How do you hold on to a protein surface where charged and greasy side chains lie side by side? Our target, a nuclear transport factor 2 family protein from Streptomyces, poses that problem at a site made largely of strands. Burying a charge costs hydration, so a binder must cover the nonpolar parts while leaving the polar groups with partners. Every structure and effect described here is computed, not measured.

Here is the target: MPTADATAPTGLREAHRACLDAEIEGDTTTLEGLLAEDFTLTHVTGYVQPKAEWLAQMRQGRFVYHSIEEKDTAFDVDDDGTARLTARTLADATVYGTRADWRLGLATVYACHDDAWVATDRRRHLVIRAAGLVGA

And here is the starting nanobody: EVQLVESGGGVVQPGGSLRLSCAASGFTISDHDMSWVRQAPGKGPEWVSSIFPNPNQILYADSVKGRFTISRDNSKNTLYLQMNSLRPEDTALYYCAKEDEEDFEYDYSSQGTLVTVSS

Backbone model:
Amino acid sequence: MPTADATAPTGLREAHRACLDAEIEGDTTTLEGLLAEDFTLTHVTGYVQPKAEWLAQMRQGRFVYHSIEEKDTAFDVDDDGTARLTARTLADATVYGTRADWRLGLATVYACHDDAWVATDRRRHLVIRAAGLVGA
Amino acid sequence: EVQLVESGGGVVQPGGSLRLSCAASGFTISDHDMSWVRQAPGKGPEWVSSIFPNPNQILYADSVKGRFTISRDNSKNTLYLQMNSLRPEDTALYYCAKEDEEDFEYDYSSQGTLVTVSS
């Protein structure tokens, strides 16, 4: 089945890149404008973090994104004018004081308002696949 | 050949304990991110815990934090999950998983070990 990548809505890829760049730069001022007022981030642990808390903790150095590499980025646009972006990521990041190479799936919901896309929800999860033994 | 063999599952009453083992072969367990993943009937896979090779960092899902302990014994090339204060919602097939550097993901074997928590 063809991916939504071939038909991504105008401006969505740019908004996503701007979010990632702001995270890597620790630029919470820019990031504030790219996230909806009620934005939440669901961490791999299951914790649903409010926008204000996440941005404050970035300013305090508790979340530092040193680099983020993505692959298999895909888009799915819903009937209500929202778009869901999914990607597999490899992030060199310090999260709650622990620096590691985080292998995380990313799902971000964007809504378009006045021709600007803002993130309304982001979920991060481990990307887990049943490898299966051949012949099992 | 990379193999992961889980064992230690069983039937236990709520509040009980089990220790799961994952014997690894074909690679050195201390060189890789290792995880425990569980799958309850009718649900998708759920991450439980990870241990990272250096520094020896550990993470838990909020649902198991304080009750489960991940560890490894490098001399036996074996990963463990000590599960205490078990609850009915912990009932699942448990798998250990090894990171796959090429695909930004964790792979698990199809075998697993079954944990059933019931009165």

Numbering runs sequentially along each chain, with no antibody scheme. The nanobody's third binding loop supplies much of the starting interface. Its F104 lies against target E69, K71, R88, T89 and L90, while its Y106 and Y108 pair, backbone to backbone, with target V127, R129 and A131. Each mutant is built on the best design so far, which we call the reference, and compared with it.

We begin with Q57H/Y108D, which is predicted to destabilize the complex severely. In the reference, binder Q57 touches target T98, and Y108 covers target I128, R129 and A130. The mutant cannot be placed reliably, so we have no new contacts to read. A short carboxylate is plausibly a poor substitute for a ring beside isoleucine, though the histidine may contribute too.

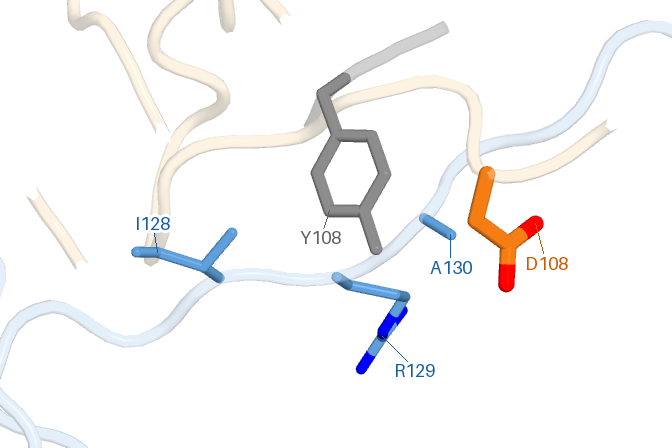
Y108D is overlaid on the earlier pose near target I128, R129 and A130, with the old side chain gray, the new one orange and target residues blue. In every panel, a dashed line is a polar contact in that particular model; the text goes by what most predictions agree on, which may be fewer bonds.

With F104T/Y106R, predicted affinity falls steeply, and again no dependable arrangement emerges. Threonine has little of the surface that phenylalanine spreads over the patch around target L90, and arginine brings charge to a position that rested on target L126. Either could be costly.

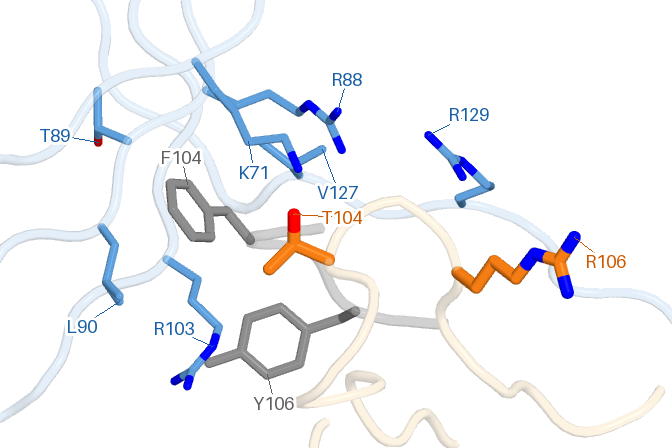
F104T/Y106R is overlaid on the earlier pose, with target residues including K71, R88, L90 and V127.

S35Y/S50M/E102Y is expected to reduce affinity. Binder Y35 now leans on target L126, which the serine only grazed, but M50 finds no lasting partner, and Y102 gives up a backbone hydrogen bond to target K71. Elsewhere, binder D107 gains a salt bridge to target R129, while Y108 loses its packing and backbone pairing with that arginine. The new contacts may not repay the disturbance to the loop.

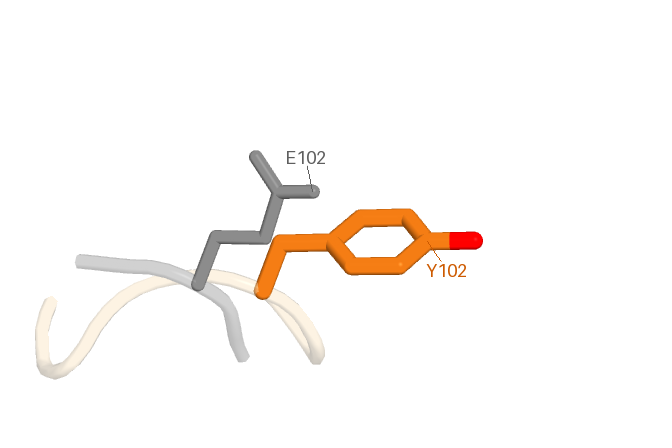
E102Y is shown with no target residue near enough to draw.

Q57S/F104N/Y106V is predicted to bind far more weakly, and its position on the target is uncertain. The rings that met target L90 and L126 give way to smaller side chains, as does the glutamine beside target T98. No charge is added this time, which suggests that lost packing surface is trouble enough.

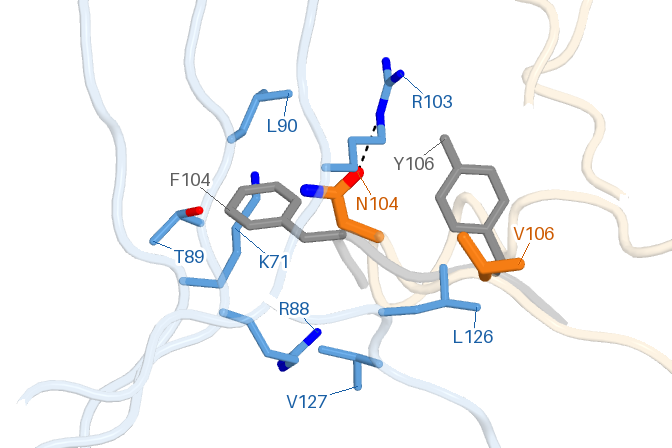
F104N/Y106V is shown with target residues including R88, L90, L126 and V127.

N54R/F104W is predicted to boost binding. Tryptophan keeps the phenylalanine's neighbors and also reaches target E70 and R103, whereas position 54 has no consistent partner before or after. A broad indole can lie along the carbon stems of charged side chains, so it is the likelier contributor, although the changes are not separated. Among other shifts, binder D107 gains a salt bridge to target R129, and binder F52 leaves target W102. This mutant becomes the reference.

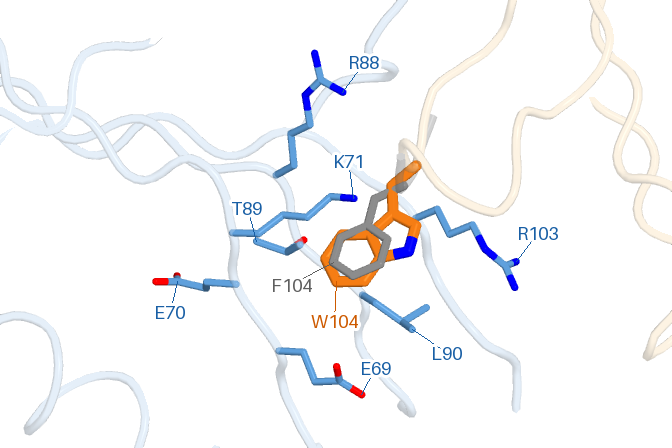
F104W is shown among target E69, E70, K71, R88, T89, L90 and R103.

Add Y106F/D107V, and predicted affinity rises. Binder F106 keeps both the contact with target L126 and the backbone bonds to V127 and R129, so the hydroxyl appears dispensable. V107 trades the salt bridge for packing against target R129 and stays beside A131. An exposed ion pair often earns little once dehydration is paid for, which may explain the trade. We carry both changes forward.

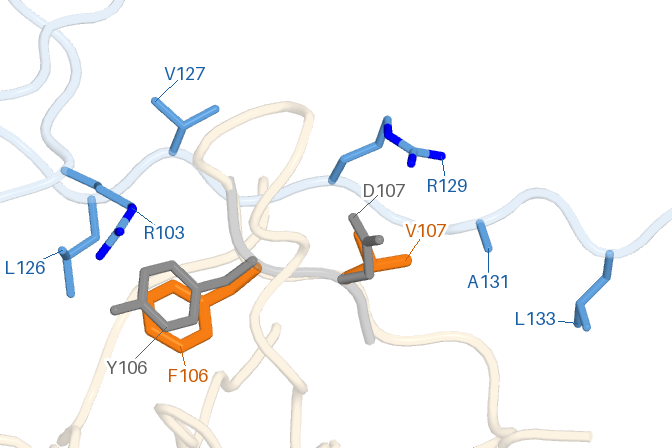
Y106F/D107V is shown with target residues including L126, V127, R129 and A131.

P55G/D100N/D103V is predicted to diminish binding. Glycine loses the proline's contact with target T98 and A100 and may loosen its own loop. Binder N100 drops a marginal contact with target R129, while V103 retains the backbone bond to target R88. Removing two negative charges near these arginines could also matter.

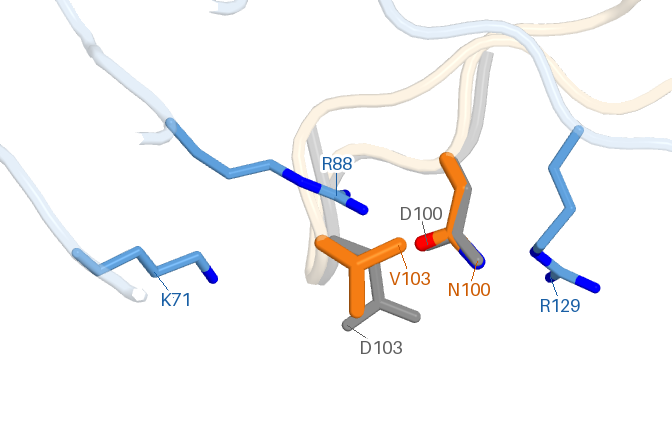
D103V and D100N are shown with target K71, R88 and R129.

L59F/W104A is expected to reduce affinity sharply. Binder L59 had rested against target W102, and W104 had spanned the patch around target L90, but the mutant has no trustworthy placement. Shrinking an indole to a methyl group is the obvious suspect, though we cannot clear the phenylalanine.

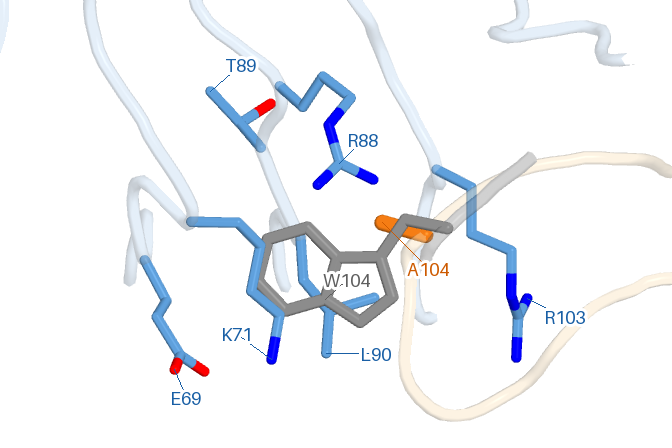
W104A is shown with target E69, K71, R88, T89, L90 and R103.

For L59Y/E102D, predicted affinity falls. Binder Y59 still meets target W102, and binder D102 preserves the backbone bond to target K71. The nanobody's Q57 loses its contact with target W102, while its W47 picks up target T45. These modest shifts do not clearly explain the result.

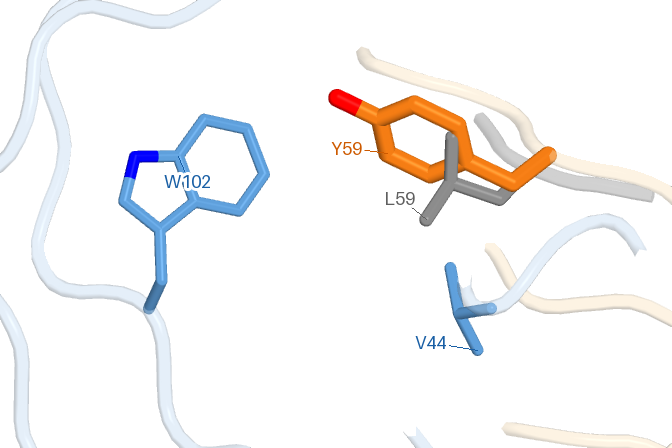
L59Y is shown beside target V44 and W102.

W104Y/Y108V is predicted to destabilize the complex greatly. Tyrosine at 104 makes a hydrogen bond to target E69 but no longer reaches target R103. Valine at 108 keeps the backbone bond to target R129, yet loses the one to A131 and the packing on I128 and R129. A new hydrogen bond seems poor compensation for smaller side chains at both positions.

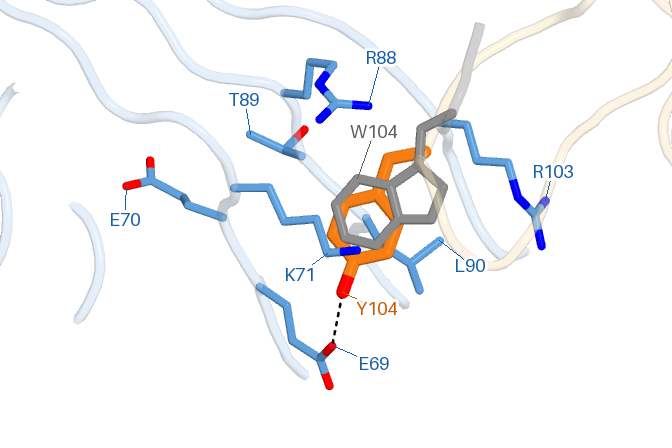
W104Y is shown with target residues including E69, K71, L90 and R103.

Q57V/E99D/E101K is predicted to bind more tightly, and the contacts offer little explanation. Binder V57 only brushes target T98 and W102, where glutamine had packed against W102. Position 99 remains without a steady partner, and the previously unengaged position 101 now puts a lysine near target R103, a pairing that ought to repel. All three changes enter the reference, with none singled out for credit.

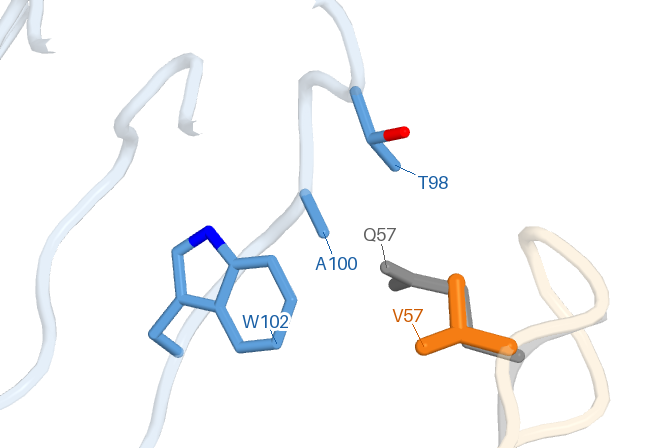
Q57V is shown near target T98, A100 and W102.

With V57L/K101R/W104H, predicted affinity falls a long way. Binder L57 makes fuller contact with target T98 and W102, and R101 lies against target R103 despite their like charges. Histidine at 104, however, holds only target R88, T89 and L90, letting go of E69, E70, K71 and R103. That shrunken footprint probably outweighs the added packing.

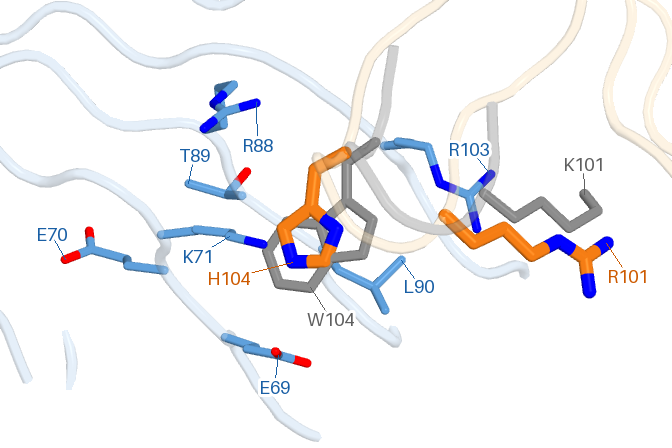
W104H and K101R are shown with target residues including E69, R88, L90 and R103.

F52Y/P55G/W104F is predicted to diminish binding substantially. Binder Y52 reaches target A100 and W102, where phenylalanine had no stable hold, and new salt bridges form elsewhere. Against that, G55 abandons target T98 and A100, and F104 falls short of target E70 and R103. The losses seem to dominate, but we cannot apportion them.

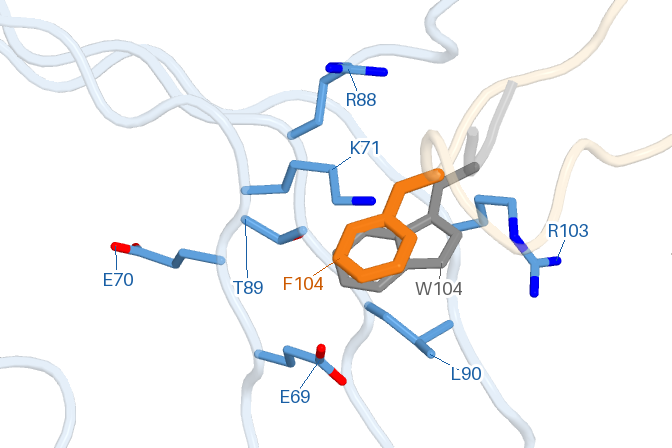
W104F is shown with target residues including E70, K71, L90 and R103.

D100E/E105Q leaves predicted affinity essentially unchanged. The longer binder E100 forms a salt bridge with target R129, which aspartate scarcely reached. Q105 surrenders salt bridges to target R88 and R129, but hydrogen-bonds to R88 and keeps its packing on V127 and R129. The effects may cancel, or both may be small. The reference stays.

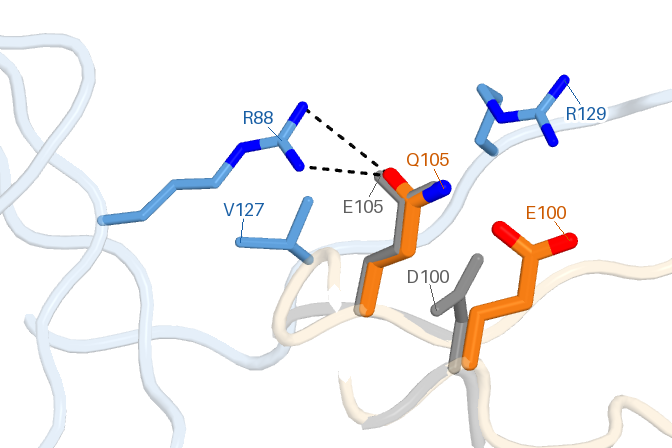
E105Q and D100E are shown with target R88, V127 and R129.

D103E/W104F is expected to reduce affinity markedly. Binder E103 keeps its backbone bond and adds a salt bridge to target R88, but also approaches the negative target D72. F104 again misses target E70 and R103, and binder W47 slips off target I128. The smaller ring is a plausible cause, perhaps compounded by repulsion.

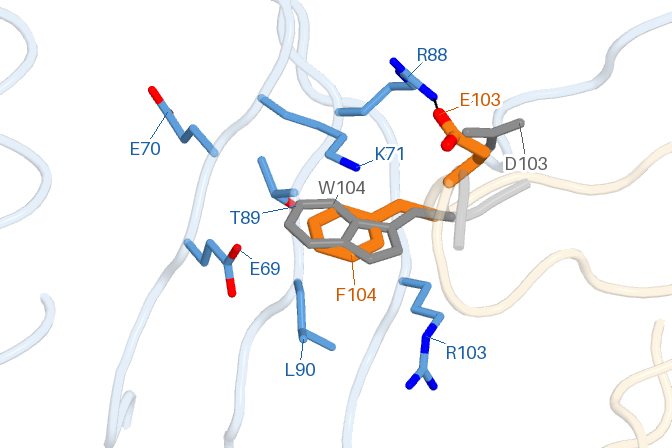
W104F and D103E are shown with target residues including E70, K71, R88 and R103.

The best design overall therefore carries N54R/Q57V/E99D/E101K/F104W/Y106F/D107V. It is predicted to bind far more tightly than the start, with a confidently modelled interface.

Here is its sequence: EVQLVESGGGVVQPGGSLRLSCAASGFTISDHDMSWVRQAPGKGPEWVSSIFPRPNVILYADSVKGRFTISRDNSKNTLYLQMNSLRPEDTALYYCAKDDKEDWEFVYSSQGTLVTVSS

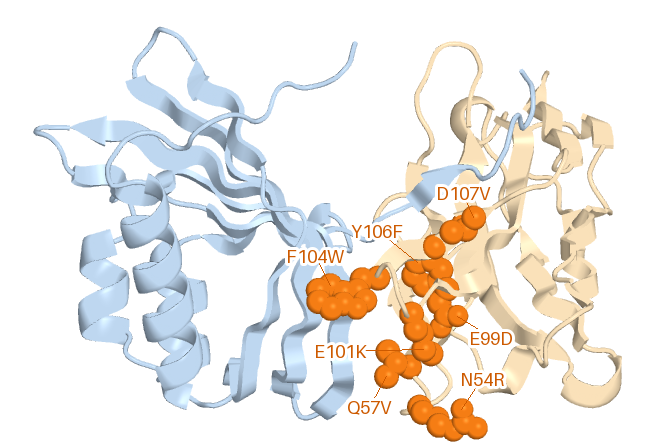
The whole final complex is shown with the target pale blue, the binder pale orange and side chains that differ from the start as orange spheres.

So what does this target want? The predictions favor a binder loop that carries the interface from 104 to 108. They favor tryptophan at 104, broad enough to span target E69 to K71, R88 to L90 and R103. They favor aromatic rings at 106 and 108, over target L126 and I128, with backbone pairing to V127, R129 and A131 intact. Valine suits 107 alongside F106, and 105 takes a polar partner for target R88, either glutamate or, together with E100, glutamine. Around that loop, binder V37 and W47 meet target I128, P55 covers target T98 and A100, and D62 pairs with the backbone of target T45.

The predictions argue against shrinking 104, putting small or charged residues at 106 or 108, or replacing P55 with glycine, though each lesson is inferred from combined changes. In these models, an extra salt bridge or hydrogen bond does not rescue a design that has given up aromatic coverage.